# Mutational refinement of a minibinder against a probable antidote protein

The target was a probable addiction module antidote protein from the Telluria group of bacteria. The site examined here spanned several helices and neighbouring loops, where hydrophobic side chains lay among charged ones.

Target sequence: METAENPVANDQFDIERIKALPKYEAADYLRTEEALVAFINEFLADSDATMFAEAILVACKAKGMTEVASKAGIARESLYKALRPQSQPRFDTILKVLHAIGLRLVVQPICAESSDRSLGNGTTS

Starting sequence of the 67-residue, two-helix binder: QLEEIIKELYRKAFREARKIYREKREEIKEEGLSEEEKEEKREEGQDLFENMINDMMEKIKELMEQQ

Backbone model:
């Protein structure tokens, strides 16, 4: 607790140190907008629809399944069944659930955000 | 400044969680299991995934509270 560690100064905040902490539930933390956006975006970027739906289910549990289902206009059991592993939910269901947890999808070019790599082909000069 | 560092910590943590969960999911596909056994292992994998995310989020929260 009293470590004057500066997270900017080093990468001590890594997975191994996180694993040493006492376990807590994801539901409490994924209620913040910043964490929720980062979480969903990381799984959306993978182009794996199954993992994306499962990530959405985690987010729904964090927000509260009953509240999300009510906002999405679907039964609580239907929400769970739509998002559990190996389900193939309709895309409009995905949009409704995302809106119910306060999110919407936006489209961005893949290359535009990850073009910061050194593509220096100007070495001929 | 601190906002961008926190966002990067979230991305790194979630990326590692995704990697571990994908490996667990692939183990299920490679085993010759009944559908009931596969469902049990999927639930175990989801629980592991949630626990790992919880641990990562709590650490980030602690760092944010010190600022």
């Amino acid at each position: 607790m009293e470590t004057a560690e500066n997270p900017v100064a080093n990468d001590q905040f890594d997975i191994e140190r996180i694993k040493a902490l006492p376990k807590y539930e994801a539901a409490d933390y994924l209620r913040t907008e910043e964490a929720l956006v980062a979480f969903i975006n990381e799984f959306l970027a993978d182009s794996d629809a199954t993992m994306f739906a499962e990530a959405i289910l985690v987010a729904c549990k964090a927000k509260g399944m009953t509240e999300v289902a009510s906002k999405a206009g679907i039964a609580r059991e239907s929400l769970y069944k739509a998002l559990r592993p190996q389900s193939q939910p309709r895309f409009d269901t995905i949009l409704k659930v995302l809106h119910a947890i306060g999110l919407r999808l936006v489209v961005q070019p893949i290359c535009a955000e990850s073009s910061d790599r050194s593509l220096g082909n100007g070495t001929t000069s | 400044q601190l906002e961008e560092i926190i966002k990067e910590l979230y991305r790194k943590a979630f990326r590692e969680a995704r990697k571990i969960y994908r490996e667990k999911r692939e183990e299920i596909k490679e085993e010759g299991l009944s559908e009931e056994e596969k469902e049990e292992k999927r639930e175990e994998g989801q629980d592991l995934f949630e626990n790992m995310i919880n641990d990562m989020m709590e650490k980030i929260k602690e760092l944010m509270e010190q600022q």

All structures and outcomes were computational predictions, and none was tested experimentally. Each round mutated the parent sequence, meaning the best design up to that point. The starting design had no reliably modelled position on the target.

## 1. Positions 18, 21 and 53

Arg18→Tyr, Tyr21→Gln and Ile53→Val gave a poorer predicted binder. The first helix lost a positive charge and the second a little hydrophobic bulk, but neither design was placed reliably enough for contacts to explain the result.

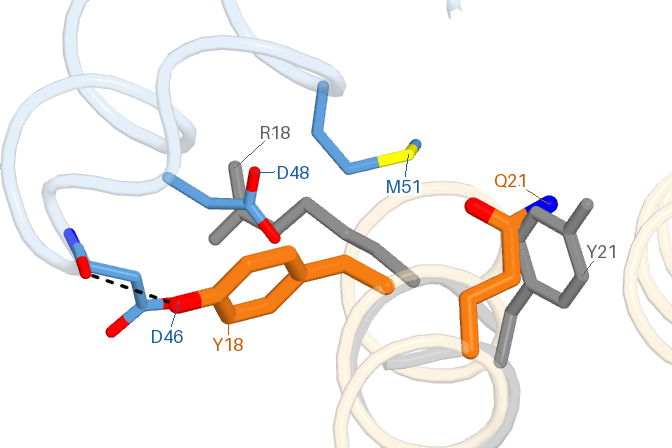
Arg18→Tyr and Tyr21→Gln near target Asp46, Asp48 and Met51, with the parent overlaid on the new pose (old side chains gray, new orange, target residues blue). Here and below, any dashes link polar atoms that lie close in one sampled model; the text goes by what most predictions agree on, which may be fewer bonds.

## 2. Positions 46, 58 and 60

The variant carrying Gln46→Arg, Glu58→Ser and Ile60→Phe was inferior by the score. Its second helix was more positive and more aromatic, and its placement remained too uncertain to interpret.

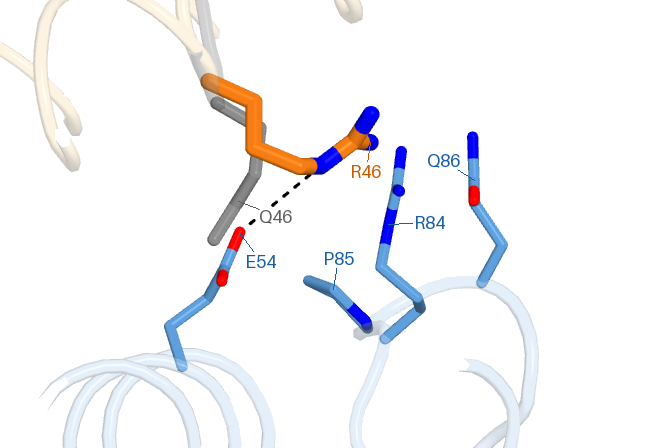
Gln46→Arg in an overlay with target Glu54, Arg84, Pro85 and Gln86.

## 3. Positions 54 and 61

Asn54→Leu and Lys61→Phe left predicted binding about the same. The added hydrophobic surface on the second helix produced no dependable interface, and the parent sequence was kept.

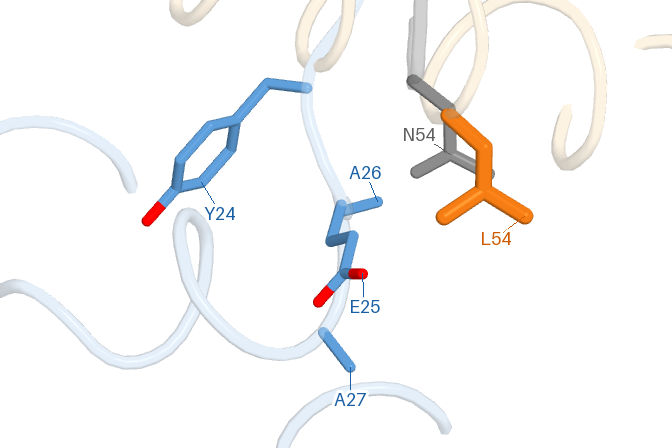
Asn54→Leu beside target Tyr24 to Ala27.

## 4. Positions 55 and 59

Asp55→Glu with Lys59→Ile was expected neither to help nor to hurt. Lengthening an acid and exchanging a base for a hydrophobic residue left the binding mode unresolved, and neither mutation was retained.

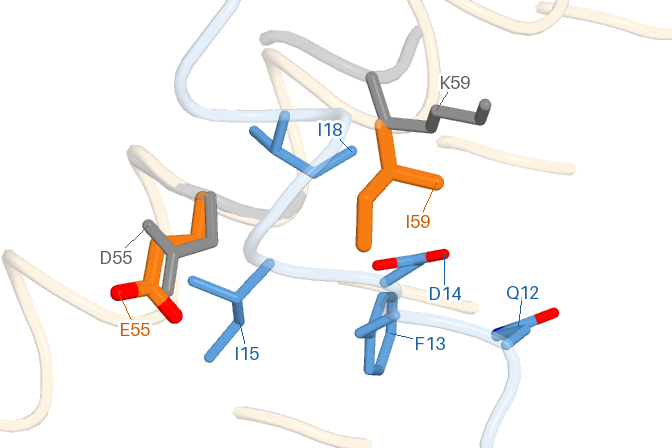
Asp55→Glu and Lys59→Ile, superimposed near target Phe13, Ile15 and Ile18.

## 5. Positions 18 and 66

Arg18→Leu and Gln66→Ser were together expected to hurt. The first helix again lost a basic residue, although no trustworthy contacts linked this to the outcome.

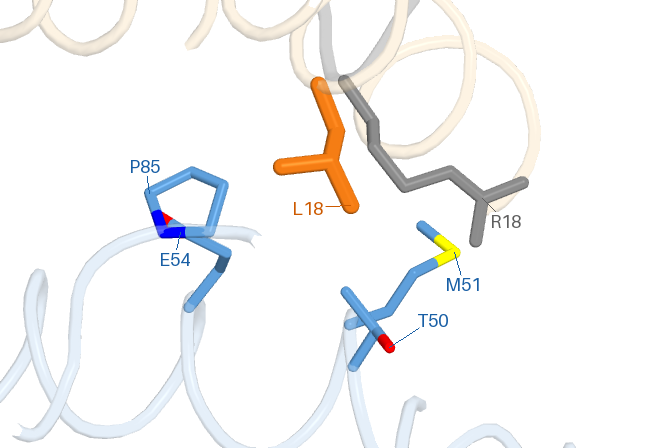
Arg18→Leu in an overlay with target Thr50, Met51 and Glu54.

## 6. Positions 12, 18 and 22

Lys12→Glu, Arg18→Tyr and Arg22→Ala yielded a poorer predicted binder. Removing three positive charges may have suited the acidic target badly, but the complex was too uncertain to confirm this. The starting design remained the parent sequence.

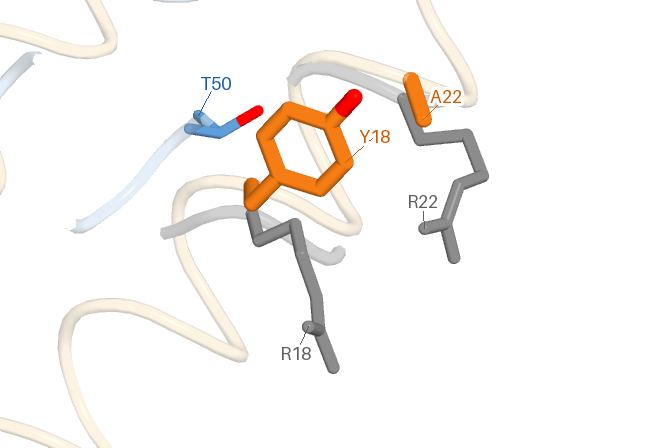
Arg18→Tyr and Arg22→Ala, superimposed near target Thr50.

## 7. Positions 39 and 49

Glu39→Gln with Phe49→Leu was superior by the score and became the parent sequence. A well-defined complex now emerged. On the binder's second helix, Leu49 rested against target Phe39, Phe43 and Val58, while Gln39 only grazed target Gln86. Leucine may have fitted this hydrophobic patch better than a rigid ring, although its effect could not be separated from the removal of the acid.

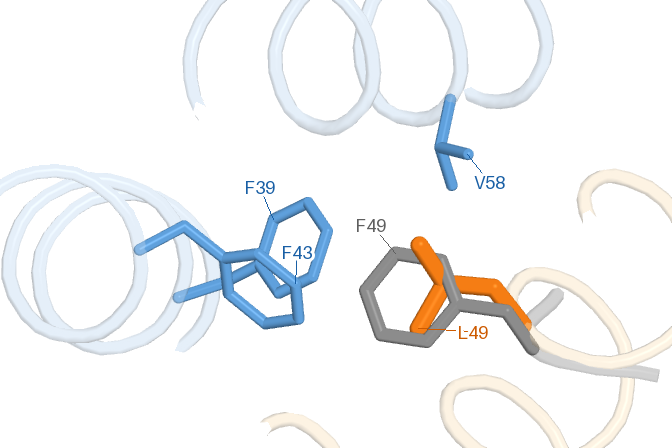
Phe49→Leu in an overlay with target Phe39, Phe43 and Val58.

## 8. Positions 18 and 25

Arg18→Val and Arg25→Ile produced a far poorer predicted binder. In the parent sequence, Arg18 had formed a salt bridge and a backbone hydrogen bond with target Glu42, and Arg25 had paired with target Asp48. Branched hydrocarbon side chains could supply none of these bonds, which probably explained why the variant lost its defined placement.

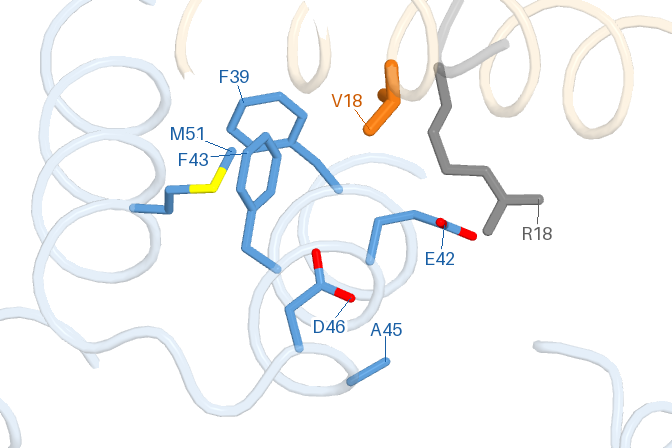
Arg18→Val beside target Glu42, Phe43 and Asp46.

## 9. Positions 10 and 23

Tyr10→Pro and Glu23→Arg were expected to hurt and were discarded. Binder Tyr10 had covered target Glu34, Ala35 and Ala38, whereas proline scarcely reached Ala38, and the binder shifted. Position 23 made no persistent contact in either form. Lost packing and proline's disruption of the helix were the likely causes.

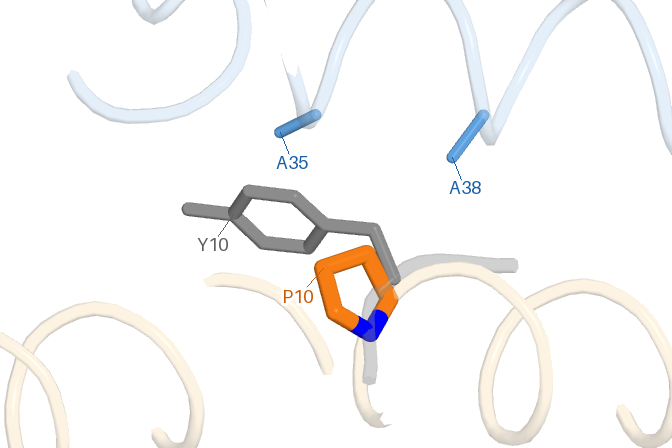
Tyr10→Pro, superimposed near target Ala35 and Ala38.

## 10. Positions 18 and 46

A better predicted binder resulted from Arg18→Lys and Gln46→Val, and both were carried forward. Binder Lys18 preserved the bonds to target Glu42, added a salt bridge to Asp46 and reached Met51. Binder Val46 gave up glutamine's hydrogen bond to the target Glu54 backbone but lay against both Glu54 and Pro85. As the binder moved, its Gln39 gained a hydrogen bond to the Pro85 backbone. Either mutation could have supplied the benefit.

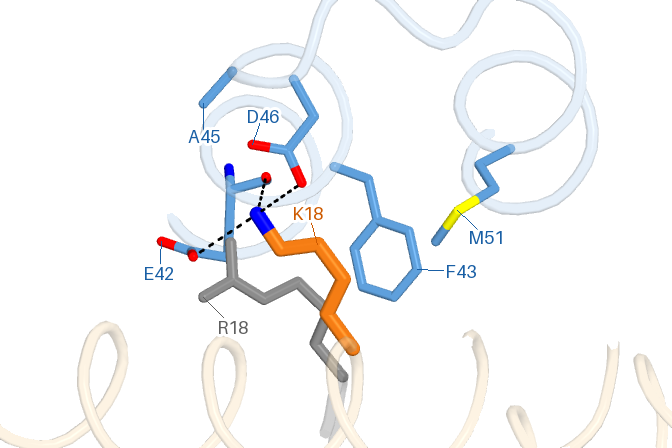
Arg18→Lys among target Glu42, Phe43, Asp46 and Met51.

## 11. Positions 25 and 43

Arg25→Asn with Glu43→His was far inferior by the score. Binder Arg25 had paired with target Asp48, while binder Glu43 had hydrogen-bonded to target Tyr80 and paired with Arg84. No reliable complex remained, plausibly because each helix had lost a charged anchor.

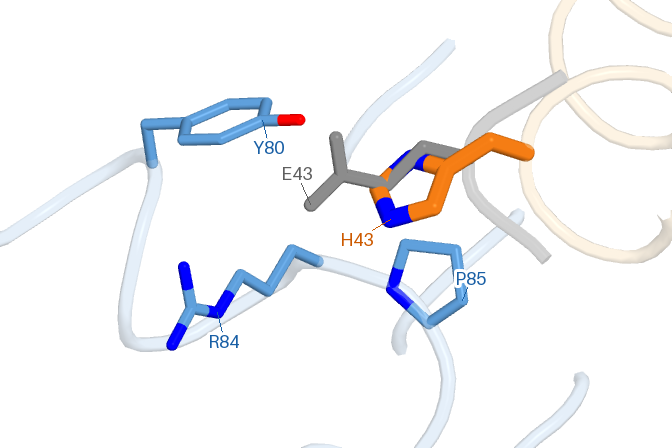
Glu43→His beside target Tyr80, Arg84 and Pro85.

## 12. Positions 21, 38 and 54

Tyr21→His, Lys38→Leu and Asn54→Ala were jointly expected to help and entered the parent sequence. With a smaller ring, binder His21 kept tyrosine's contact with target Met51 and a hydrogen bond to Glu54. Binder Ala54 met target Tyr29, where asparagine had made no lasting contact, and position 38 stayed outside the interface. The smaller side chains may have allowed the accompanying shift, in which binder Glu50 also hydrogen-bonded to Tyr29.

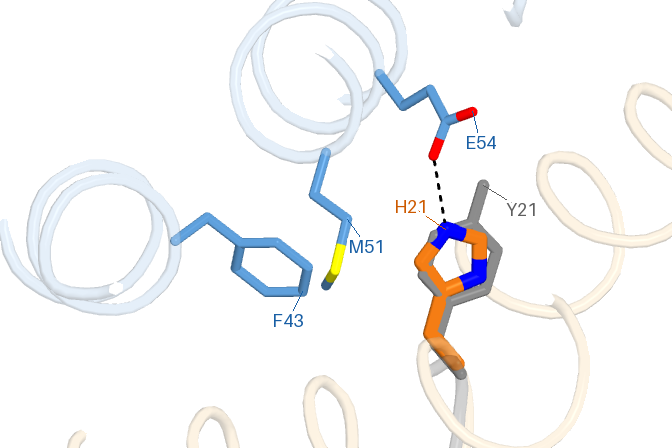
Tyr21→His in an overlay with target Phe43, Met51 and Glu54.

## 13. Positions 18, 59 and 63

Lys18→Asp, Lys59→Arg and Leu63→Phe made a much poorer predicted binder, which could no longer be placed reliably. Of the three original residues, only Lys18 had steadily engaged the target, bridging its Glu42 and Asp46. An aspartate facing those acids would probably have been repelled.

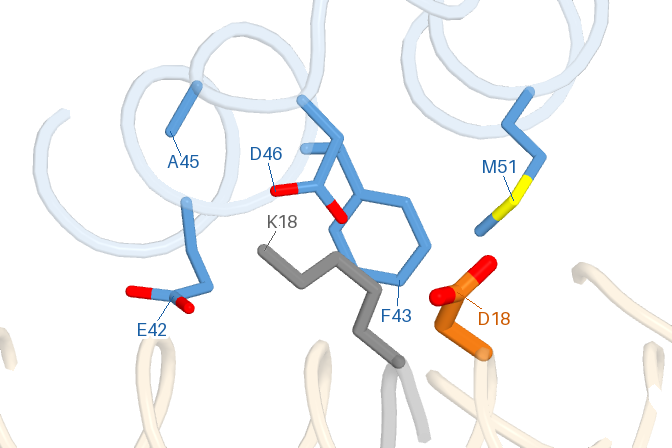
Lys18→Asp laid onto the parent pose, near target Glu42 and Asp46.

## 14. Positions 44 and 57

The design with Glu44→Ala and Met57→Val was superior by the score and was adopted. Binder Val57 touched target Tyr29 as methionine had, and position 44 had no regular partner before or after, so local contacts did not explain the gain. Elsewhere, binder Arg25 acquired a salt bridge to target Glu54, and binder Lys24 no longer lay near the like-charged target Lys19, although the hydrogen bond to Tyr29 was lost.

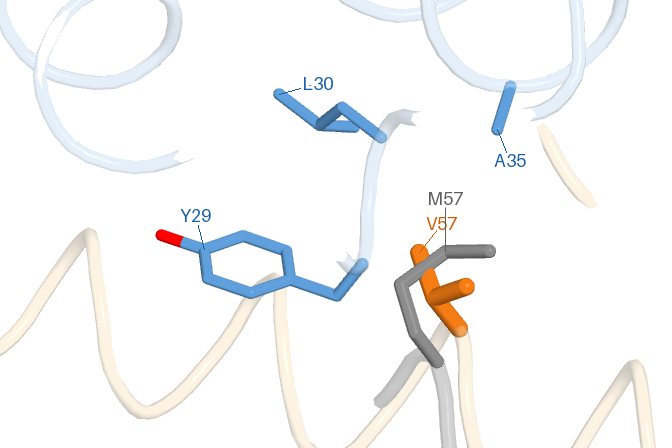
Met57→Val beside target Tyr29, Leu30 and Ala35.

## 15. Positions 24 and 42

Lys24→Gln with Arg42→Leu was about equal by the score, and the parent sequence stood. Despite a shift of the binder, its Leu42 lay against target Pro85 and Gln86 as arginine had, suggesting that this contact needed no charge. Position 24 remained unengaged.

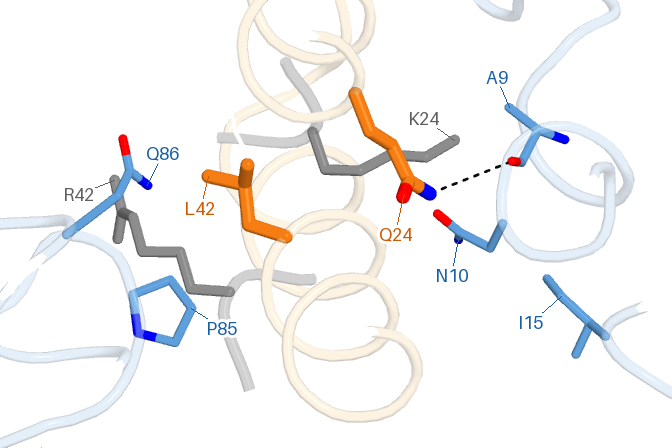
Arg42→Leu and Lys24→Gln, with target Ile15, Pro85 and Gln86.

## 16. Positions 10, 21 and 39

Tyr10→Leu, His21→Arg and Gln39→Ile were expected to hurt greatly. Binder Leu10 retained contact with target Ala35 but not Glu34, and binder Ile39 touched target Gln86 without replacing the hydrogen bond to Pro85. Binder Arg21 formed a salt bridge with target Glu54, while binder Arg25 lost its bonds to Glu54 and Thr50. The two arginines may have competed for one acid.

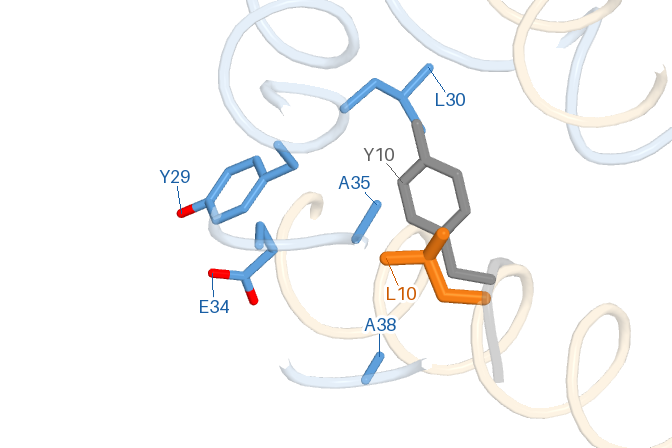
Tyr10→Leu, superimposed near target Glu34, Ala35 and Ala38.

## 17. Positions 42 and 44

A far poorer predicted binder followed from Arg42→Pro and Ala44→Leu. Binder Arg42 had rested on target Pro85 and Gln86, whereas Ala44 had no stable partner, and the variant lacked a dependable binding mode. Since leucine had been tolerated at position 42, distortion of the helix by proline was a likelier cause than lost charge.

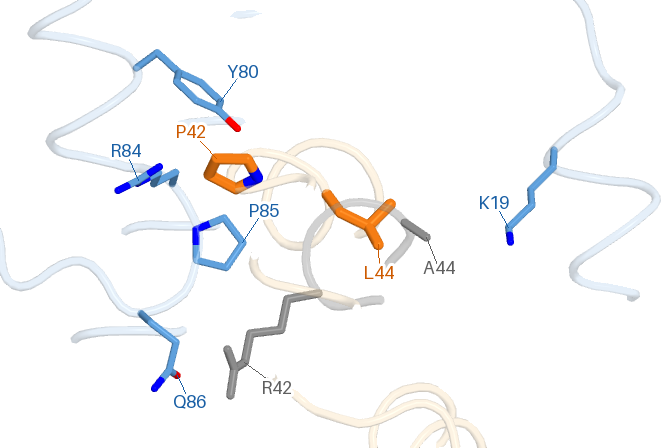
Arg42→Pro and Ala44→Leu laid onto the parent pose, near target Lys19, Pro85 and Gln86.

## 18. Positions 22 and 42

Arg22→Glu with Arg42→Lys was greatly inferior by the score, and its placement became uncertain. Binder Arg22 had paired with target Asp46 and contacted Met51, so glutamate probably introduced repulsion. Lysine seemed less likely to be responsible, being a conservative replacement against target Pro85 and Gln86.

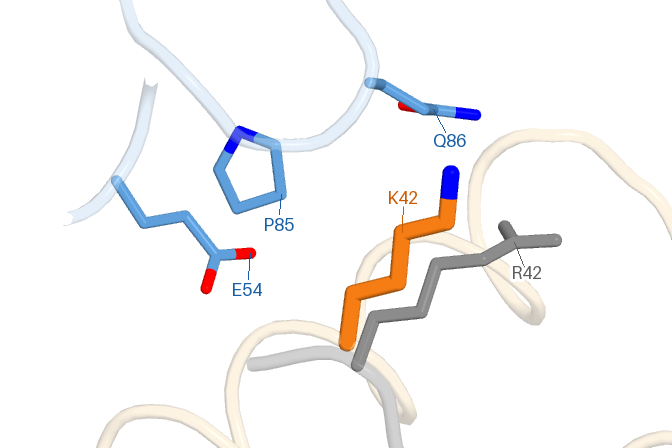
Arg42→Lys beside target Glu54, Pro85 and Gln86.

## The resulting design and the target's preferences

The best design came from round 14 and was a far better predicted binder than the start. It carried Arg18→Lys, Tyr21→His, Lys38→Leu, Glu39→Gln, Glu44→Ala, Gln46→Val, Phe49→Leu, Asn54→Ala and Met57→Val.

Final sequence: QLEEIIKELYRKAFREAKKIHREKREEIKEEGLSEEELQEKREAGVDLLENMIADMVEKIKELMEQQ

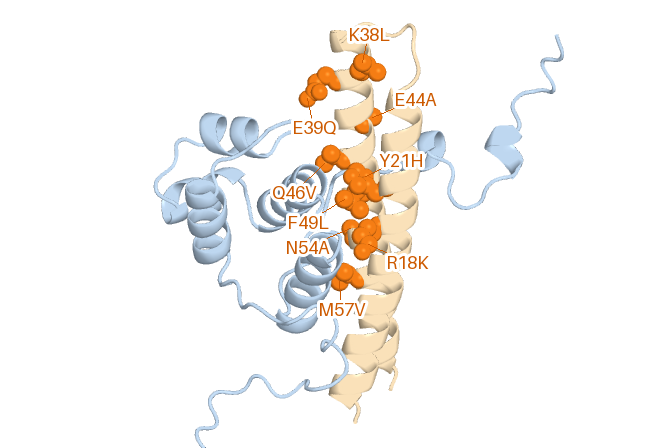
The final complex, with the target pale blue, the binder pale orange and side chains differing from the start as orange spheres.

Because no mutation was tested alone, the preferences of individual positions remained inferences. On the first helix, the predictions favored basic residues at binder positions 18, 22 and 25, facing target Glu42, Asp46, Asp48 and Glu54. Beside them, they favored a hydrogen-bonding ring at position 21 and tyrosine at position 10, while the unmutated Phe14 covered target Ala35, Ala38 and Phe39.

On the second helix, they favored modest aliphatic side chains: Leu49 against target Phe43 and Val58, Val46 against target Pro85, and Ile53, Ala54 and Val57 around target Tyr29. Polar contacts completed the modelled interface, with binder Gln39 and Glu43 hydrogen-bonding to target Pro85 and Tyr80, respectively, and binder Asp47 and Glu50 pairing with target Lys61. The predictions disfavored designs that neutralized or reversed the basic stripe, crowded it with arginine at position 21, or placed proline within either helix.